Sequence variants of an antibody Fv against a KTSC domain protein

The target is a KTSC domain-containing protein from Pseudomonadota.

Target sequence: MRAHRFPQSSMIARIGYDEETGILSISFHDTGKYLYYDVPVALFEEFCRAPSAGTFFNARIKDDFRCRRDPERRRFGPNA

Starting Fv, numbered sequentially along each chain: VH: QITLKESGPTLVKPTQTLTLTCTFSGFPLDTGIIKISWIRQPPGKALEWLASIWALDSKNYNPSLKSRLTVTKDTSKNQVVLTMTNMDPVDTATYYCARSGKYGFDYWGQGTLVTVSS VL: DIQMTQSPSSLSTSVGDRVTITCRASQDIDNILAWYQQKPGKAPKLLIYDADKLQSGVASRFSGSGSGTDFTFTISSLQPEDVATYFCQQDYILPYTFGQGTKLEIK

The predicted pose of the binder on its target:
């Protein structure tokens, strides 16, 4: 389970990735936490290095992967 | 027109290494979310996912077989290669390569039957 | 791993009949389930994705429904060319897993 924070992003607070399942977690400041399914680990790694988390999300994630609002029970680590 | 075709040996002996090549056309494996997967089907049995490889060279393996599987690609040749070590008669199956994006495995090769026998 | 269990394992029925096949996932997979048709000697063909969405070029007599753990595949009026084995498959999480299949025959 890996996590990355975006302290400079107004849209995205943090992302998390479960390498065993391929699930990407995105915590948005305003709308909560969402799960994106079947995401390659290399794309998560690019996301972590993105100059703008919001721009990366809109260009590479938003419309390309199925998503679901995270139920409170799902955890990706101590702070997920 | 999107096509995929599996090639390689149809008969291998126990303990040998199987190498299969998937040759595809009609789409690039160098952009987007497209991936190529290897899936096998023993005669009369359920399909079993083996491995996937993405344009970003990200790879996933079925955990039950991970120690025996390697998947690689050569995008200049439009090829994906599966290597499976230490073959056993229980590995006798039709081996498919298939493309997937957002919505499941939308294009499949014709499959190649691999028989593992002395 | 998510186990996918289909029922029935085989079915023999007549042209024009309504066919229903069920698939149960061992855990909640939302609606991220596909149905495939595999004709004898051929590769699988994707029919339904996201539980109820018809793949392009697939006949409208095929449909799907369900969410969570219980899913249904329906052929509204069986045609002779529908003789095949039908599989469900989840692509919700790795490893991707398939149902054992339902063999459909005509009486």
């Amino acid at each position: 389970m890996r996590a990355h924070r975006f302290p400079q992003s107004s849209m995205i607070a943090r992302i998390g990735y479960d390498e065993e399942t391929g699930i990407l977690s995105i915590s948005f400041h305003d709308t909560g936490k969402y799960l994106y399914y079947d995401v390659p680990v290399a794309l998560f790694e690019e996301f972590c290095r993105a100059p703008s988390a919001g721009t990366f999300f809109n260009a590479r994630i938003k419309d390309d992967f199925r998503c679901r609002r995270d139920p409170e029970r799902r955890r990706f680590g101590p702070n997920a | 027109q999107i096509t995929l075709k599996e090639s390689g040996p149809t008969l291998v002996k126990p303990t040998q290494t199987l190498t299969l090549t998937c040759t595809f056309s009609g789409f690039p494996l160098d952009t987007g979310i497209i991936k190529i997967s290897w899936i096998r089907q023993p005669p009369g049995k359920a399909l079993e996912w083996l491995a996937s490889i993405w344009a970003l060279d990200s790879k996933n393996y079925n955990p039950s077989l991970k120690s025996r599987l390697t998947v690689t690609k050569d995008t200049s040749k439009n090829q994906v290669v599966l290597t499976m070590t230490n073959m056993d008669p229980v590995d006798t199956a039709t081996y498919y390569c298939a493309r997937s994006g957002k919505y499941g495995f939308d294009y499949w090769g014709q499959g190649t039957l691999v028989t593992v026998s002395s | 791993d998510i186990q996918m269990t289909q029922s029935p394992s085989s079915l023999s029925t007549s042209v024009g009949d309504r066919v229903t096949i069920t698939c149960r996932a061992s855990q909640d997979i939302d609606n991220i389930l596909a149905w495939y048709q595999q004709k004898p000697g051929k590769a699988p063909k994707l029919l339904i994705y996201d539980a109820d969405k018809l793949q392009s070029g697939v006949a409208s007599r095929f449909s799907g429904s369900g969410s969570g753990t219980d899913f249904t595949f329906t052929i509204s009026s069986l045609q002779p060319e529908d003789v095949a084995t039908y599989f469900c498959q989840q692509d919700y999480i790795l490893p991707y897993t398939f149902g054992q299949g339902t063999k459909l025959e005509i009486k």

Every structure and binding effect described here is a computed prediction, not a measurement.

Q: What does heavy-chain W54->Y / light-chain I93->A do to the starting design?

A: The variant ranks worse. In the starting design, our first baseline, heavy-chain W54 rests against target P40, and light-chain I93 against target T21 and I23. Both replacements are smaller, so lost packing is a possible cause, but the variant cannot be placed reliably on the target and neither mutation can be singled out.

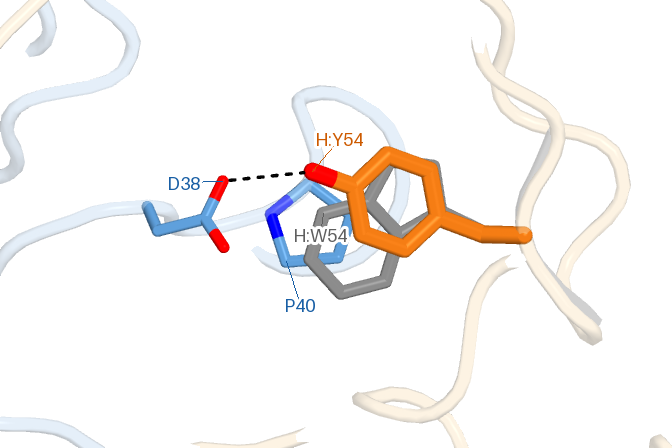
Heavy-chain W54->Y near target D38 and P40, with the old side chain in gray, the new one in orange and target residues in blue. Here and below, any dashes link polar atoms that lie close in one sampled model; the text follows the consensus of the predictions, so the two can differ.

Q: How does light-chain D50->K / D91->G fare?

A: Predicted affinity decreases sharply. Both aspartates form salt bridges with target R66 in the baseline. The variant has no trustworthy bound model, but the chemistry suggests a reason: glycine removes one negative partner of the arginine, and lysine turns the other into a repelling positive charge.

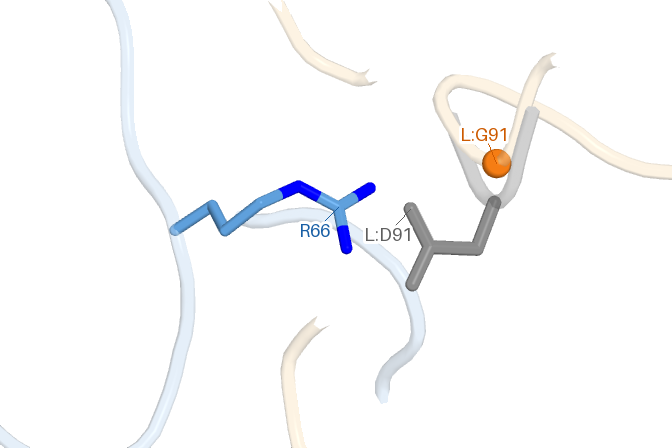
Light-chain D91->G beside target R66.

Q: What about heavy-chain W54->F on its own?

A: The ranking is essentially unchanged, so the baseline stays. Phenylalanine lies against target P40 as tryptophan does, suggesting that one aromatic ring is enough to cover the proline. Elsewhere, light-chain N31 and I32 pick up contacts with target R68, while light-chain D91 comes close to the like charge of target D38. Those effects may offset each other.

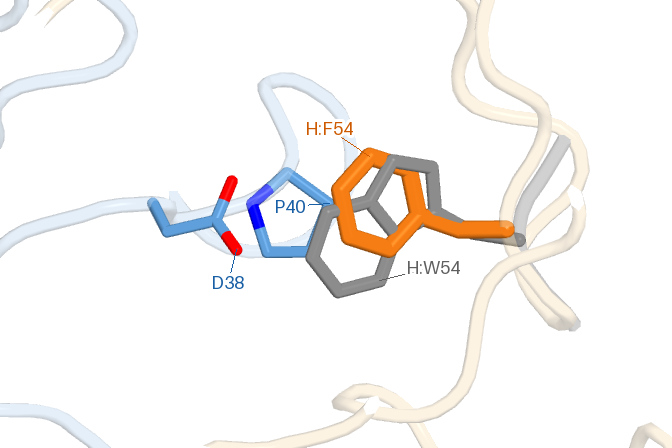
Heavy-chain W54->F with target D38 and P40.

Q: What is the effect of light-chain Y96->F?

A: It is predicted to boost binding, and the variant becomes the baseline. Tyrosine both touches target D38 and hydrogen-bonds to it, whereas phenylalanine keeps only the ring contact. Light-chain N31 gains a hydrogen bond to target R68 and light-chain I32 settles against the same arginine, while heavy-chain I33 loses touch with target F65.

A hydrogen bond is not automatically a net gain, because both partners must shed water to form it. The hydroxyl may cost more than it returns here, or its removal may let the Fv sit more comfortably.

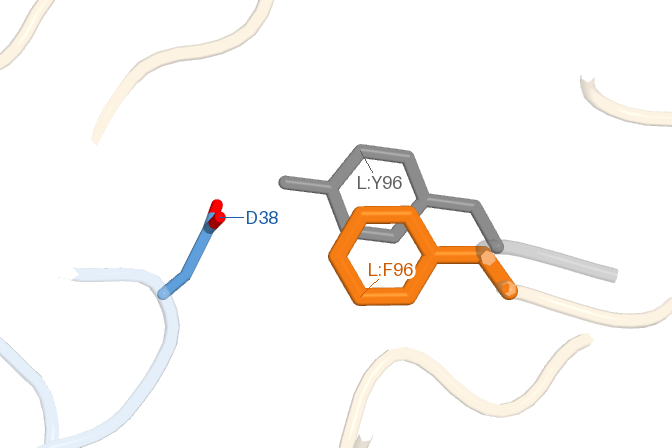
Light-chain Y96->F next to target D38.

Q: With light-chain F96 in place, what does light-chain D91->W do?

A: It comes out behind in the prediction. Tryptophan touches target D38 and R66 but cannot replace the aspartate's salt bridge to R66. Light-chain N31 and I32 also lose their contacts with target R68, although heavy-chain I33 regains target F65. Charge seems to be worth more than bulk at this position.

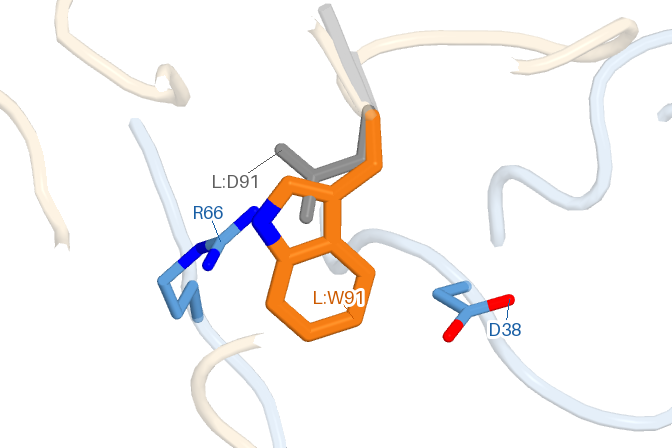
Light-chain D91->W with target D38 and R66.

Q: How does heavy-chain W54->M compare with the baseline?

A: It ranks far worse. Tryptophan lies against target D38 and P40 in this baseline, and the methionine variant yields no dependable pose. Since phenylalanine is tolerated here, a reasonable inference is that the site prefers a flat, rigid ring to a flexible hydrophobic chain.

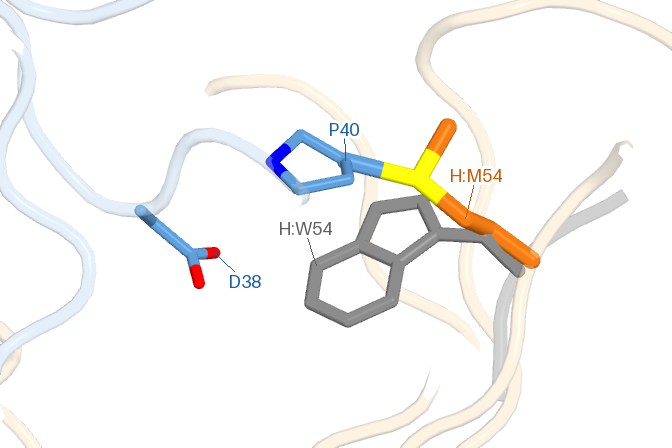
Heavy-chain W54->M near target D38 and P40.

Q: What happens with heavy-chain L56->I / light-chain N31->D?

A: Predicted affinity increases, and both mutations join the baseline. Heavy-chain I56 keeps leucine's contacts with A42 and L43 on a target helix and also reaches target P40. Light-chain D31 turns a hydrogen bond with target R68 into a salt bridge, and heavy-chain I33 meets target F65 again. Closer hydrophobic fit and better charge pairing are both plausible contributors, but their shares cannot be separated.

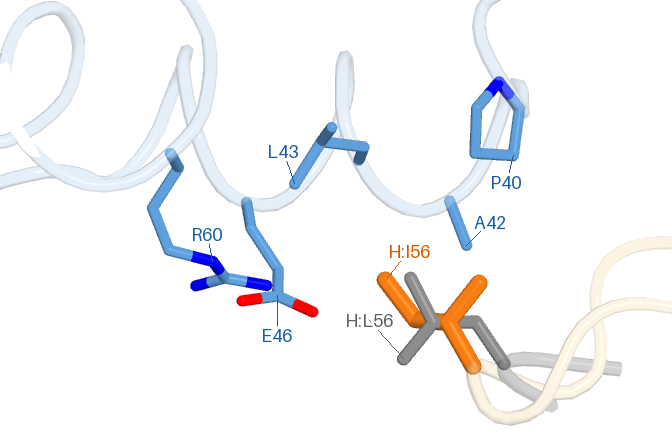
Heavy-chain L56->I among target P40, A42, L43, E46 and R60.

Q: Where does heavy-chain S58->F / Y103->W land?

A: Far behind the baseline in the prediction. Heavy-chain S58 touches target P40 and hydrogen-bonds to the backbone of target V41. Phenylalanine touches both but cannot make that bond, and heavy-chain I56 loses target A42 and L43, as though the ring were wedging the loop away. Heavy-chain position 103 only grazes target R66 with either side chain. The visible disruption is around position 58, though either mutation could contribute.

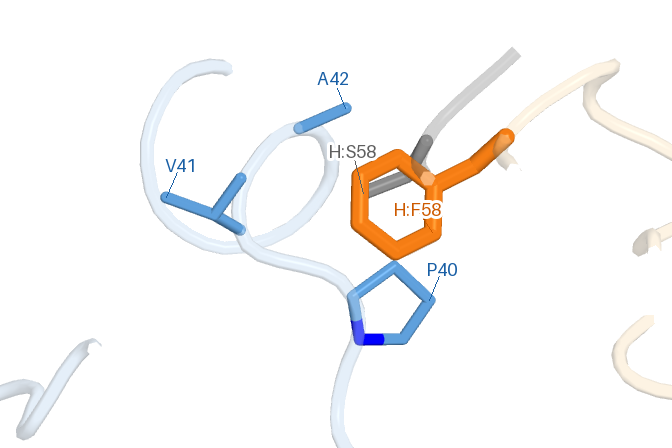
Heavy-chain S58->F beside target P40, V41 and A42.

Q: What comes of heavy-chain W54->Y / light-chain F96->Y?

A: The pair is predicted to diminish binding greatly. Heavy-chain Y54 keeps the contact with target P40, and both new tyrosines hydrogen-bond to target D38, which light-chain F96 simply rests against. The added bonds look attractive and do not explain the drop. One possibility is that burying hydroxyls around this aspartate is costly, consistent with the earlier gain from light-chain Y96->F.

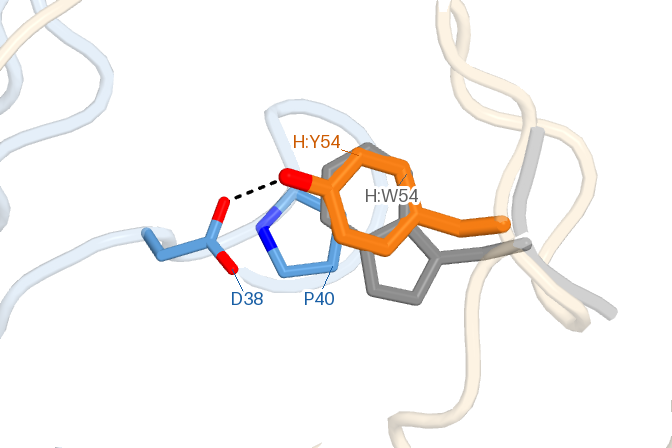
Heavy-chain W54->Y with target D38 and P40.

Q: And heavy-chain Y103->H / light-chain F96->Y?

A: This variant ranks much worse. Histidine, like the tyrosine it replaces, hardly reaches target R66. Light-chain Y96 trades ring packing for a hydrogen bond to target D38, and light-chain L94 loses its backbone hydrogen bond with target T21. The result again fits a preference for phenylalanine at light-chain 96, without clearing the histidine.

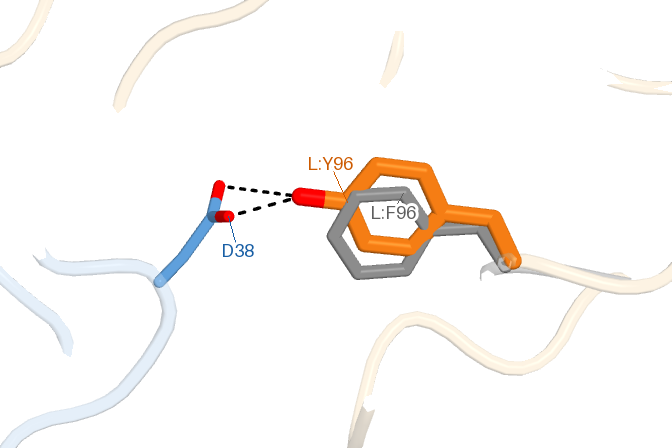
Light-chain F96->Y next to target D38.

Q: What does heavy-chain W54->F / light-chain I93->A do?

A: It comes out ahead in the prediction, and both mutations are carried forward. Heavy-chain F54 holds the contact with target P40. Light-chain A93 still touches target T21 but gives up I23, which light-chain Y92 now reaches, so the smaller residue may make room for its neighbor.

Heavy-chain W54->F alone is neutral, but that comparison uses an earlier baseline, so alanine cannot take sole credit. The first variant pairs the same alanine with heavy-chain Y54 and ranks worse, a reminder that the accompanying residues matter.

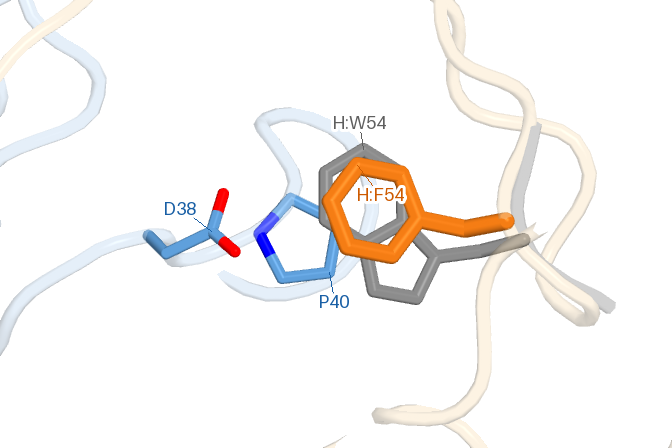
Heavy-chain W54->F near target D38 and P40.

Q: How does the new baseline respond to light-chain Y92->I / A93->L?

A: Predicted affinity decreases. Light-chain Y92 spans target I23 and Y37, whereas isoleucine reaches only Y37. Light-chain L93 touches just target T21, as alanine does. The larger leucine apparently fails to make up for the reach of the aromatic ring.

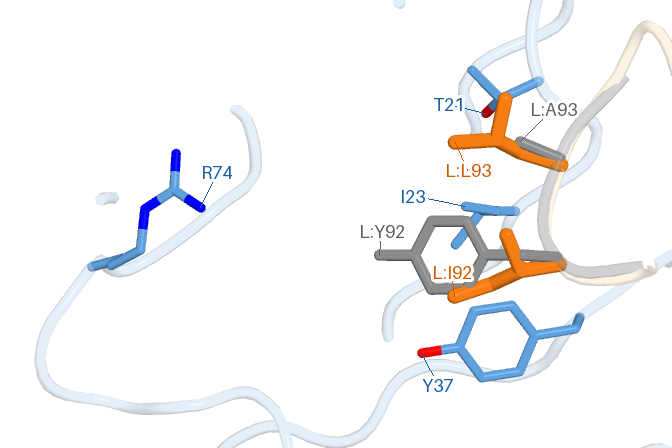
Light-chain Y92->I / A93->L with target T21, I23, Y37 and R74.

Q: What follows from heavy-chain K35->E / G104->P?

A: A large decrease in predicted affinity. Heavy-chain K35 forms a salt bridge with target D38 in the baseline, while heavy-chain G104 only brushes target R66. No reliable complex emerges for the variant. Glutamate would face a like charge, and proline could distort the loop where glycine allows flexibility, so either may be responsible.

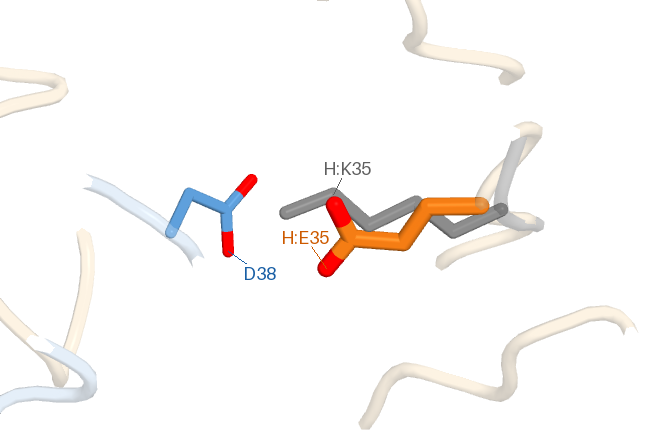
Heavy-chain K35->E near target D38, with the variant laid onto the baseline's pose.

Q: How does heavy-chain I33->D / F54->D rank?

A: Far worse than the baseline. Heavy-chain I33 normally leans on target D64 and F65, and heavy-chain F54 covers target P40. The variant's binding geometry is uncertain, but it would replace two nonpolar contacts with negative charges near target D64 and D38. Acidic residues probably suit this patch much less than they suit the target's arginines.

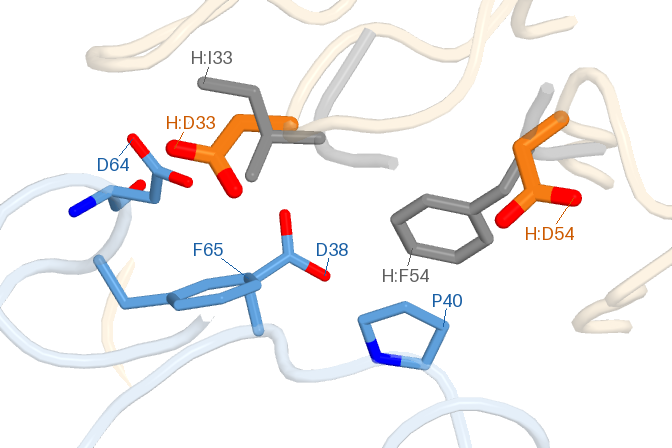
Heavy-chain I33->D / F54->D laid onto the baseline's pose, with target D38, P40, D64 and F65.

Q: What is the result of heavy-chain Y103->A / light-chain D50->N?

A: The variant falls well behind in the prediction. Light-chain D50 forms salt bridges with both target R66 and R68, while the similarly shaped but neutral asparagine offers only a hydrogen bond to R66. Light-chain D91 also stops packing against that arginine. Lost charge is a likely factor. Heavy-chain position 103 has only marginal contact with target R66 either way, though removing its ring might unsettle the loop.

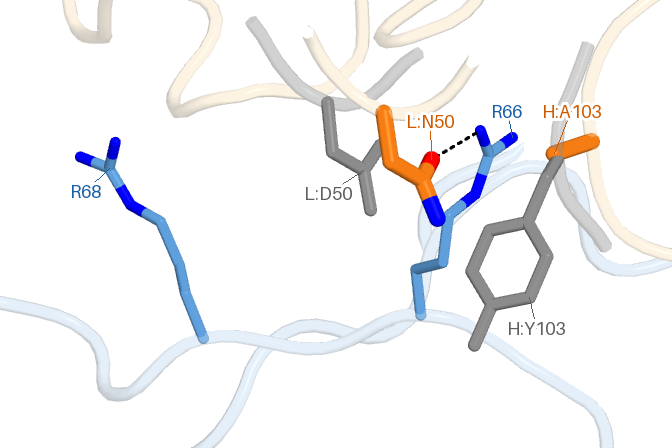
Heavy-chain Y103->A / light-chain D50->N around target R66 and R68.

Q: What does heavy-chain K102->W / light-chain L94->E bring?

A: It is predicted to diminish binding severely. Heavy-chain K102 lies along target D64 and F65, hydrogen-bonds to the backbone of target D63, and uses its own backbone to bond with target R66. Light-chain L94 rests on target T21 and pairs with it backbone to backbone. The variant has no reliable pose to inspect, but a bulky ring and a new charge could each disturb these close fits.

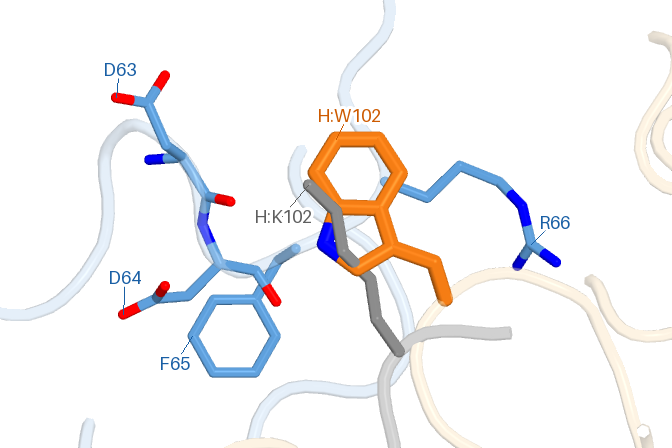
Heavy-chain K102->W with target D63, D64, F65 and R66.

The best design overall carries heavy-chain W54->F / L56->I and light-chain N31->D / I93->A / Y96->F. It ranks far better than the start, and its interface is predicted with confidence.

Final sequence: VH: QITLKESGPTLVKPTQTLTLTCTFSGFPLDTGIIKISWIRQPPGKALEWLASIFAIDSKNYNPSLKSRLTVTKDTSKNQVVLTMTNMDPVDTATYYCARSGKYGFDYWGQGTLVTVSS VL: DIQMTQSPSSLSTSVGDRVTITCRASQDIDDILAWYQQKPGKAPKLLIYDADKLQSGVASRFSGSGSGTDFTFTISSLQPEDVATYFCQQDYALPFTFGQGTKLEIK

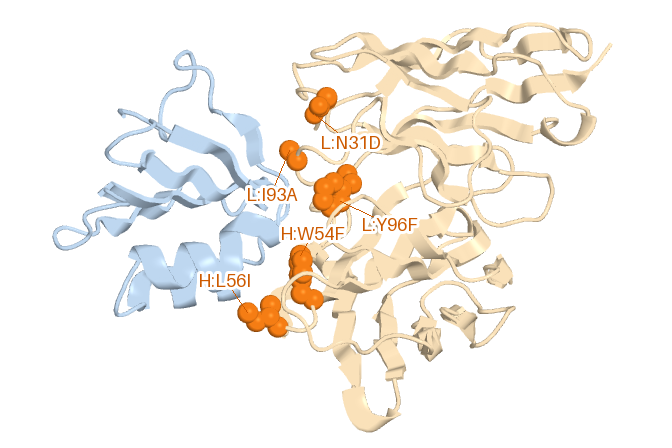
The whole final complex, with the target in pale blue, the binder in pale orange and side chains that differ from the start as orange spheres.

So what does this target want from a binder? The predictions favor negative charge around target R66 and R68, supplied by light-chain D31, D50 and D91, with light-chain I32 lying against both arginines. Target D38 is best served, among these variants, by a salt bridge from heavy-chain K35 and a plain phenyl ring at light-chain 96.

Around target P40 and the helix after it, they favor phenylalanine or tryptophan at heavy-chain 54, isoleucine at 56 and a small hydrogen-bonding serine at 58. Heavy-chain I33 and the long, slender K102 cover target D64 and F65. Near target T21, I23 and Y37, the preferred combination is an aromatic light-chain Y92, a small A93 and an L94 that keeps its backbone hydrogen bond.

The predictions argue against removing or reversing the paired charges, putting acids on the nonpolar contacts, adding bulk at heavy-chain 58 or 102, and surrounding target D38 with tyrosine hydroxyls. Many of these cautions rest on paired mutations. The most direct evidence favors an aromatic ring at heavy-chain 54, aspartate at light-chain 91 and phenylalanine at light-chain 96.